Q: An aspartate on a helix of the K structural protein offers its negative charge to a nanobody's lysine. What surrounds that pair?

The target sequence is: MSTDISVRSSSYQVEDRSWLVGTHGTDVTPSVTLDISKFTQNTHYPNGFIKSGTALGKVTATGLFGPYDNAASDGRETCVGLLFSSVRAIDTSTGSALTKVGGARFIHGAVNTANLPATVDANGKADLPLIVWL

The starting nanobody is: QVQLQESGGGLVQPGGSLRLSCAASGSDFSLNAMGWYRQTPGNQRELVATIHDEGKEYYADSLKGRFTISRENAENTVYLQMNSLKPEDTAIYYCKYLEFDYYDPIGSYWGQGTQVTVSS

Co-folded model of the target and the binder:
């Protein structure tokens, strides 16, 4: 009869943490709550996931986290970490963006900059003095 | 609440020098970084230099050699020595305080800015 029952089992993104050099700093990764409305689907989660290594900023008024953006004025102009593990940003039942998603921040250690999902500018790197940018 | 007070800006001729200072006051300062950024109208803030409380310094590449950042930890004060000033250095200079809870970078504070004007 039907042969298609296994098609949906591969919906999860494989984690690509190639930006991380070694294991230093991986045992202390503070929790965050991401405000998905601050992210843009085509830029930050085109396949439904926000990639690990995405630079984060904190919205001062809410304490929620969005993408680091040097041009922002809501607190996200300060880089406060890299997303440690990729997170799903889309509700799989509706296809719509989620509103808030839990995650973790990488704040201390070594990073292979060539493997980051997006370039972190000089201002963002200066905000994270406990990261060695290789 | 951290409060930042910048001083030392002003008008100077090309080739001159200025020394900016920024004093932080308020809550606990056990681990922090401080720095200077500058902004001209219509542009984003530009990194000038930062210094961590253990003394590690970072500079914008284009300013290396002319500007020197230093800090006095006993008074939570950061200094920017600006030498060989050019008209292009004209900007509002902002002090930034990066706040940490241990290793956790939890946010930042900005000063009100001090005007530096370099003109003949």
């Amino acid at each position: 009869m039907s042969t298609d029952i296994s098609v949906r089992s591969s919906s999860y993104q494989v984690e690509d943490r190639s930006w991380l050099v070694g294991t230093h700093g991986t045992d202390v990764t503070p929790s965050v709550t991401l405000d998905i409305s601050k992210f843009t689907q085509n830029t930050h989660y085109p396949n439904g996931f926000i990639k690990s290594g995405t630079a984060l900023g904190k919205v001062t008024a809410t304490g929620l986290f969005g993408p680091y953006d040097n041009a922002a004025s809501d607190g996200r102009e300060t880089c406060v970490g890299l997303l440690f593990s990729s997170v799903r940003a889309i509700d799989t039942s509706t296809g719509s963006a989620l509103t808030k998603v839990g995650g973790a921040r990488f704040i201390h250690g070594a990073v292979n900059t060539a493997n980051l999902p997006a370039t972190v500018d000089a201002n963002g790197k200066a905000d994270l003095p406990l990261i060695v940018w290789l | 609440q951290v409060q930042l007070q910048e001083s030392g800006g002003g008008l100077v001729q090309p080739g001159g020098s200025l020394r900016l200072s920024c004093a932080a006051s308020g809550s606990d300062f056990s681990l922090n970084a401080m720095g200077w950024y500058r902004q001209t109208p219509g542009n984003q803030r530009e990194l000038v230099a930062t210094i961590h409380d253990e003394g590690k310094e970072y500079y914008a590449d284009s300013l290396k050699g002319r500007f020197t950042i230093s800090r006095e930890n006993a008074e939570n004060t950061v200094y920017l020595q600006m030498n060989s000033l050019k008209p292009e250095d004209t900007a509002i200079y902002y002090c930034k305080y990066l706040e940490f809870d241990y290793y956790d970078p939890i946010g930042s504070y900005w000063g009100q800015g001090t005007q530096v004007t370099v003109s003949s």

A: All structures and outcomes here are computed predictions, untested by experiment. Numbering each chain sequentially, rather than by antibody convention, that pair is target Asp127 and binder Lys96. The binder's CDR3 loop also covers target Thr78, Arg105 and the nonpolar Pro30, Val80, Ile107, Pro129 and Leu130. CDR2 touches target Pro129, while the framework meets the target around Asn70 and Asn123.

Q: With Asp104Tyr + Ile106Leu in CDR3, would you expect a stronger or weaker binder?

A: Stronger, by prediction, and this design becomes the baseline. Binder position 104 gives up a salt bridge to target Arg105 but keeps Pro30 and adds Val28 and Ile107. Position 106 keeps its backbone hydrogen bond to target Lys58. An aromatic ring plausibly suits that nonpolar patch, though neither edit is isolated.

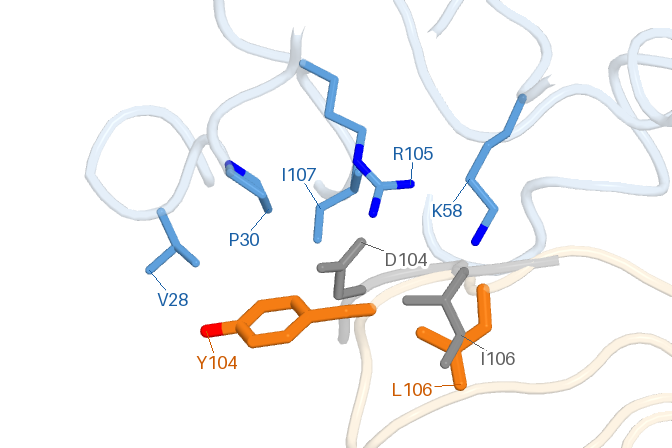
Asp104Tyr + Ile106Leu, with old side chains gray, new ones orange, and target Val28, Pro30, Lys58, Arg105 and Ile107 blue. Here and below, any dashes link polar atoms that lie close in one sampled model; the discussion ignores those that don't recur across predictions.

Q: Does Leu98Asn + Pro105Ala, also in CDR3, make a better or worse binder?

A: A far worse one is predicted. In the baseline, binder Leu98 rests against target Asp127, while Pro105 contacts target Val80 and Ile107 and hydrogen-bonds through its backbone to Arg105. The variant has no reliable placement, so lost nonpolar packing is only a guess.

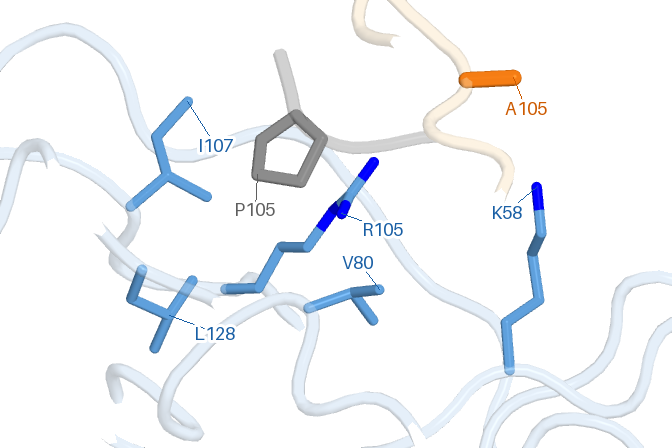
Pro105Ala laid onto the baseline's pose, near target Val80, Arg105 and Ile107.

Q: What happens to binding with His52Tyr in CDR2?

A: Predicted binding improves, and the edit joins the baseline. Both rings lie against target Pro129, but tyrosine adds a hydrogen bond to the backbone of target Ala126, probably because its hydroxyl reaches farther. Binder Lys96 loses its hydrogen bond to target Thr78.

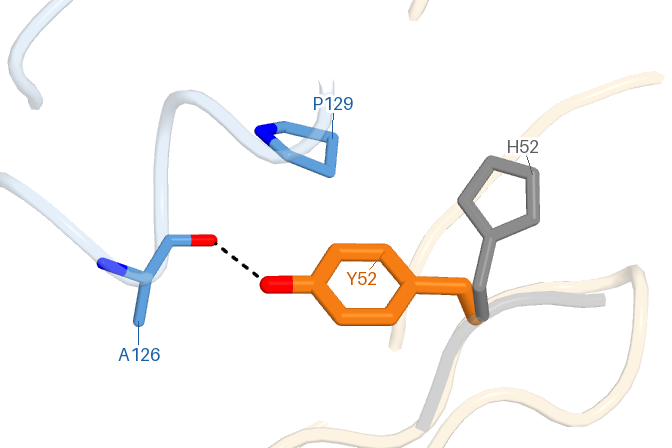
His52Tyr beside target Ala126 and Pro129.

Q: Would Pro105Ile alone give a stronger or weaker binder?

A: Much weaker in the model. Isoleucine keeps target Val80 but loses Ile107 and the bond to Arg105. Its neighbours suffer too: binder Tyr103, Tyr104 and Leu106 lose target Leu130, Val28 and Lys58, respectively. Proline's ring restricts the backbone, and may hold this whole stretch in shape.

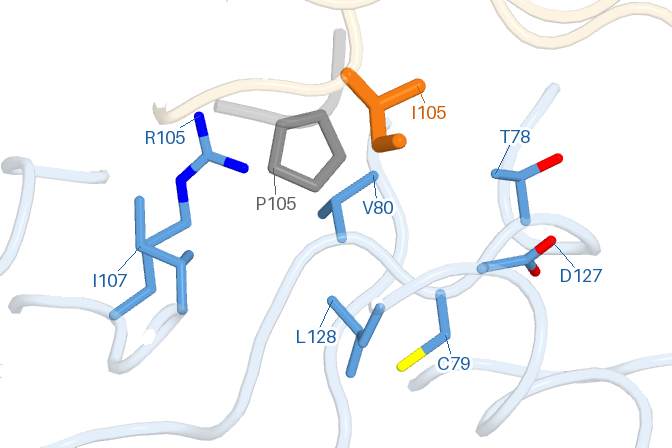
Pro105Ile among target Val80, Arg105, Ile107 and Leu128.

Q: Is the binder better or worse with Tyr103Trp + Gly107Leu + Ser108Tyr in CDR3?

A: Far worse, as computed. Beforehand, binder Tyr103 touches target Leu130, Gly107 grazes target Thr78 and Val80, and Ser108 hydrogen-bonds to that threonine. Three larger side chains might crowd the interface, but the resulting structure is too uncertain to show this or single out an edit.

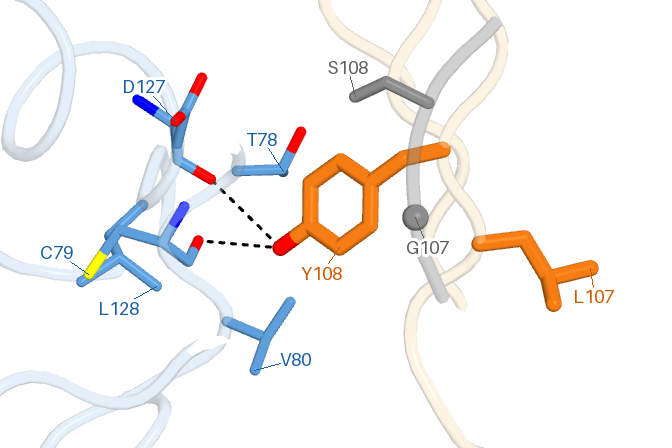
Gly107Leu + Ser108Tyr near target Thr78, Val80 and Asp127.

Q: What happens if we go with Tyr103Phe?

A: Predicted binding is roughly unchanged, so the baseline stays. Without the hydroxyl, the ring still meets target Leu130 and adds Val28 and Ile107. Those extra contacts bring no evident benefit.

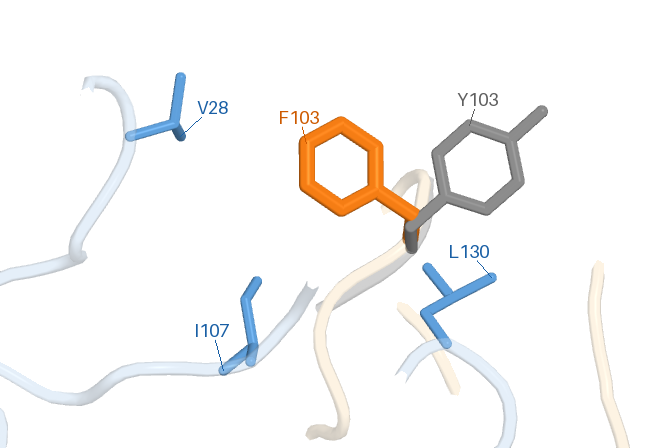
Tyr103Phe with target Val28, Ile107 and Leu130.

Q: Would you call Leu98Arg + Tyr104Trp stronger or weaker?

A: Much weaker, the prediction says. Binder Arg98 gains a salt bridge to target Asp127, hydrogen bonds to the backbones of Cys79 and Asp127, and contact with Thr78. Binder Trp104 keeps target Pro30 and Ile107 but loses Val28. The contacts hardly explain so large a drop; stripping water from arginine may be costly, but either edit could be responsible.

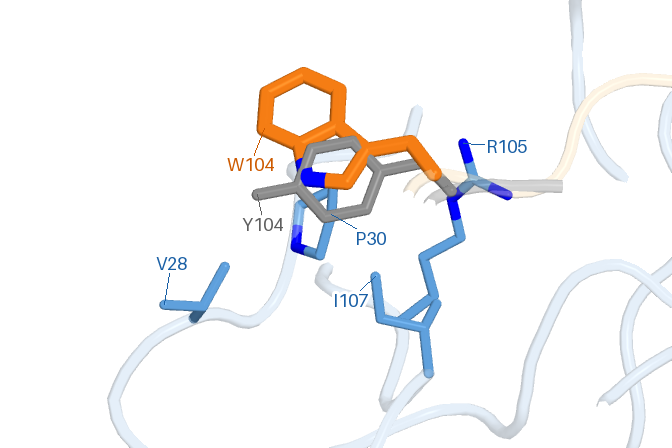
Tyr104Trp with target Val28, Pro30, Arg105 and Ile107.

Q: Does Leu98Ile + Tyr103Gly + Ser108Ala turn this into a better or worse binder?

A: A worse one, by prediction. Binder Ile98 still touches target Asp127, Gly103 only brushes target Ile107 and Leu130, and Ala108 stays against target Thr78 without the hydroxyl needed for serine's hydrogen bond. This design cannot separate the three effects.

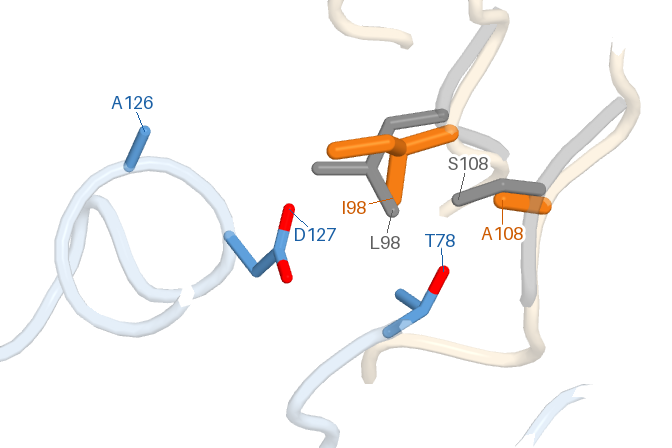
Leu98Ile + Ser108Ala near target Thr78, Ala126 and Asp127.

Q: What happens with Leu31Ile + Tyr58Leu + Tyr103Gly, one edit in each CDR?

A: Modelled binding improves, and all three enter the baseline. Binder position 31 has no lasting target contact either way, position 58 rests on target Ala126 as before, and position 103 gives up its packing against target Leu130. The contacts do not explain the gain, but the ring at 103 appears dispensable here.

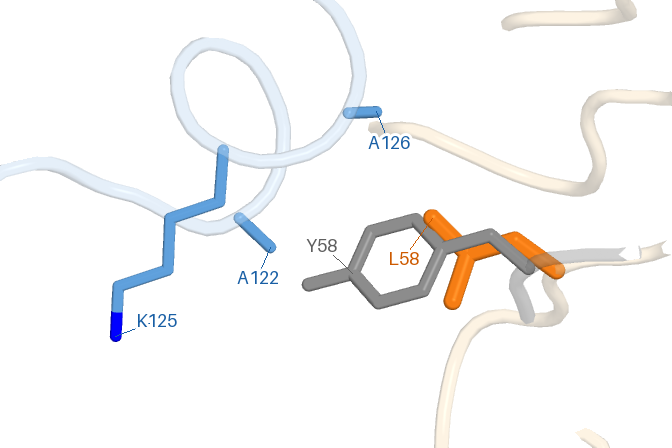
Tyr58Leu beside target Ala122, Lys125 and Ala126.

Q: If Asp28Ile + Tyr104Asp were made, would the result be stronger or weaker?

A: Weaker, as modelled. Binder position 28, in CDR1, makes no steady contact in either form. Asp104 recovers the salt bridge to target Arg105 and keeps Ile107, but loses Val28 and Pro30. Neighbouring binder Pro105 gains target Leu128 while losing Arg105 and Ile107. This suggests that nonpolar coverage is worth more here than the charge pair, although the other edit may contribute.

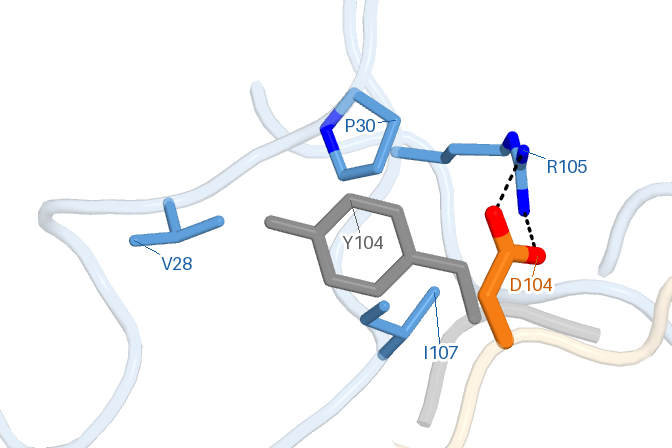
Tyr104Asp with target Val28, Pro30, Arg105 and Ile107.

Q: Is Leu98Ile on its own better or worse?

A: Worse in the prediction. Both isomers lie against target Asp127, and binder Lys96 even gains contacts with target Thr78, so no lost contact accounts for it. Isoleucine branches closer to the backbone, which may fit this position less comfortably.

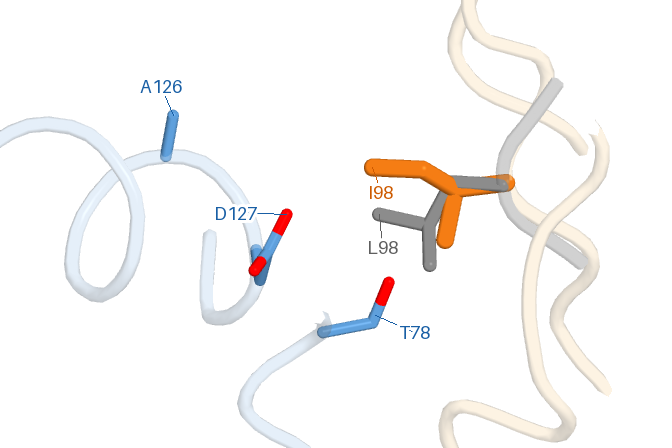
Leu98Ile near target Thr78, Ala126 and Asp127.

Q: What does Ser108His do to binding?

A: Very little is predicted to change, and the baseline keeps serine. Histidine preserves the packing and hydrogen bond with target Thr78, reaches Gly75, and touches and hydrogen-bonds to Glu77. Its additional polar contact may simply replace one with water.

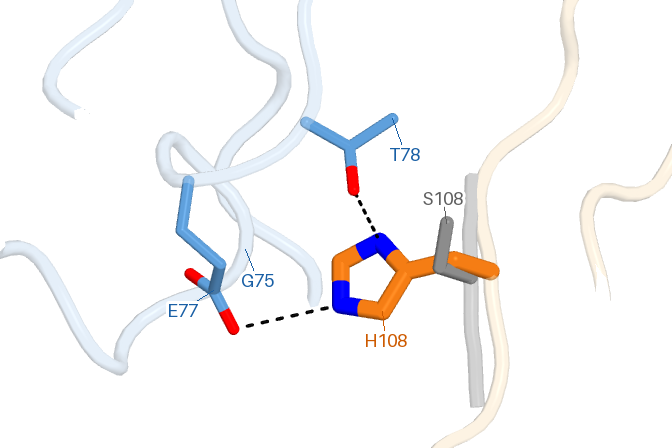
Ser108His beside target Gly75, Glu77 and Thr78.

Q: Would Phe29Ser + Phe100Tyr give a stronger or weaker binder?

A: Neither; predicted binding is comparable, and the baseline stands. Binder position 29, in CDR1, has no stable contact before or after. In CDR3, Tyr100 keeps the ring against target Pro129 and adds a hydrogen bond to the backbone of Asp127, with no clear net gain for the pair.

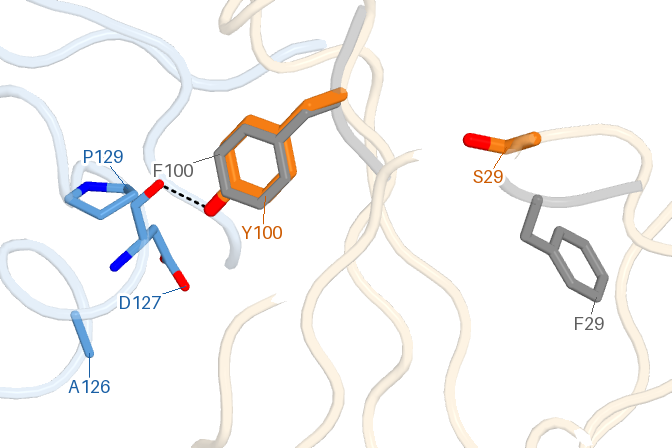
Phe29Ser + Phe100Tyr, shown with target Ala126, Asp127 and Pro129.

Q: Does Tyr52Phe make the binder better or worse?

A: Far worse, according to the model. The ring still meets target Pro129, but the hydrogen bond to the backbone of Ala126 disappears. Since the edit removes only the hydroxyl, that bond is the likely reason, and histidine lacks it too.

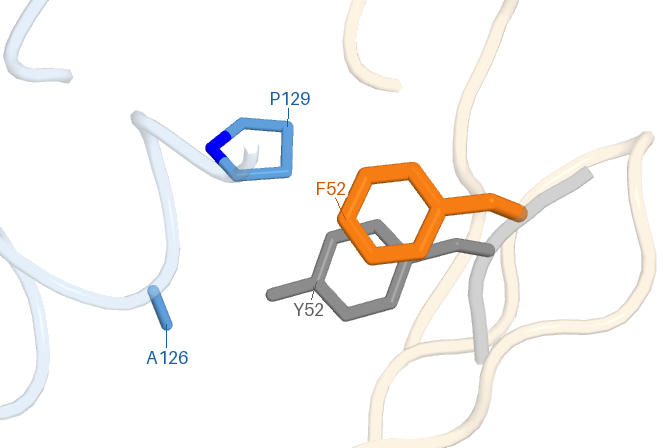
Tyr52Phe beside target Ala126 and Pro129.

Q: What happens if we go with Leu98Ile + Tyr102Leu + Tyr104Asp in CDR3?

A: Computed binding gets much weaker. Binder Ile98 retains target Asp127, and position 102 goes from no steady contact to grazing target Leu130. Asp104 again trades target Val28 and Pro30 for the Arg105 salt bridge, while binder Pro105 loses its bond to that arginine. Leu98Ile is unfavorable alone, and the other edits may compound it.

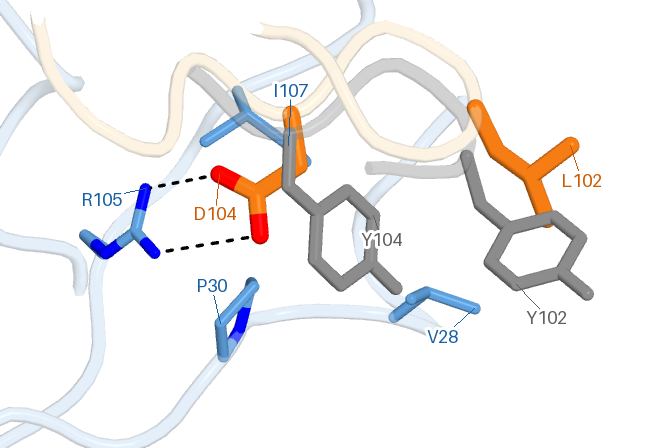
Tyr102Leu + Tyr104Asp with target Val28, Pro30, Arg105 and Ile107.

Q: With Gly107Ile, would you expect a stronger or weaker binder?

A: Weaker, by prediction. Glycine's faint contacts with target Thr78 and Val80 give way to a glancing one with Thr60, and binder Leu106 loses its backbone hydrogen bond to target Lys58. A branched side chain may shift a backbone that relies on glycine's small size or flexibility.

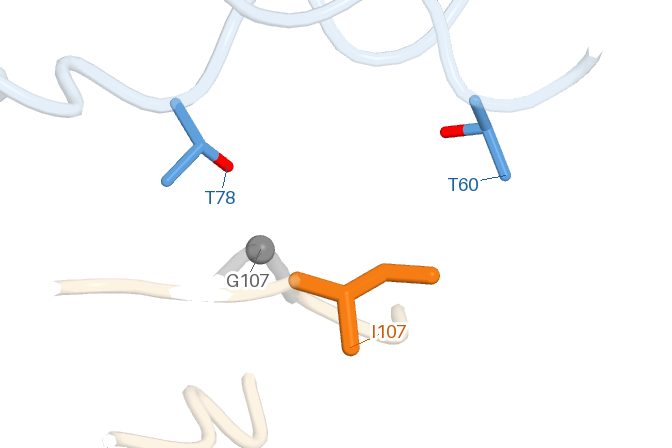
Gly107Ile near target Thr60 and Thr78.

Q: Which design comes out best overall?

A: The one carrying Leu31Ile + His52Tyr + Tyr58Leu + Tyr103Gly + Asp104Tyr + Ile106Leu. It is predicted to bind far better than the start, with a confidently modelled interface.

Its sequence is: QVQLQESGGGLVQPGGSLRLSCAASGSDFSINAMGWYRQTPGNQRELVATIYDEGKELYADSLKGRFTISRENAENTVYLQMNSLKPEDTAIYYCKYLEFDYGYPLGSYWGQGTQVTVSS

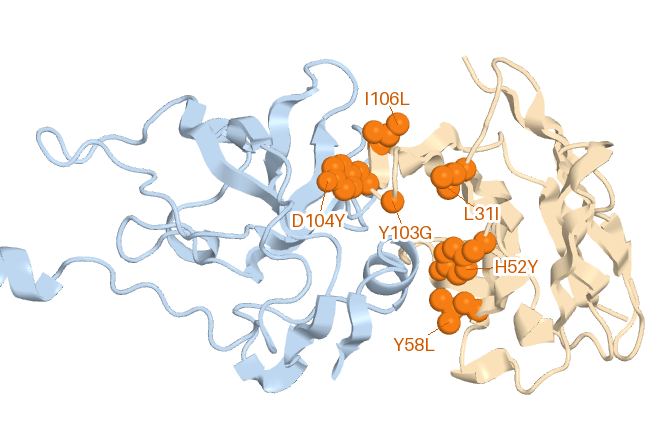
The whole final complex, with the target pale blue, the binder pale orange and side chains that differ from the start as orange spheres.

Q: What does this target want from a binder?

A: The predictions favor tyrosine at binder position 52, its ring on target Pro129 and its hydroxyl reaching the backbone of Ala126. In CDR3 they favor leucine at 98 against target Asp127, proline at 105 against target Val80 and Ile107, and glycine at 107. Tyrosine at 104, covering target Val28, Pro30 and Ile107, also looks preferable, though it never changes alone. Binder Lys96 keeps its salt bridge and the framework holds target Asn70 and Asn123, but no edit probes these.

There appears to be latitude at binder position 103, for either phenylalanine or tyrosine at 100, and for serine or histidine at 108, both hydrogen-bonding to target Thr78. The predictions disfavor removing the hydroxyl at 52, placing isoleucine at 98, 105 or 107 and, less certainly, introducing charge at 98 or 104, even where it forms a salt bridge.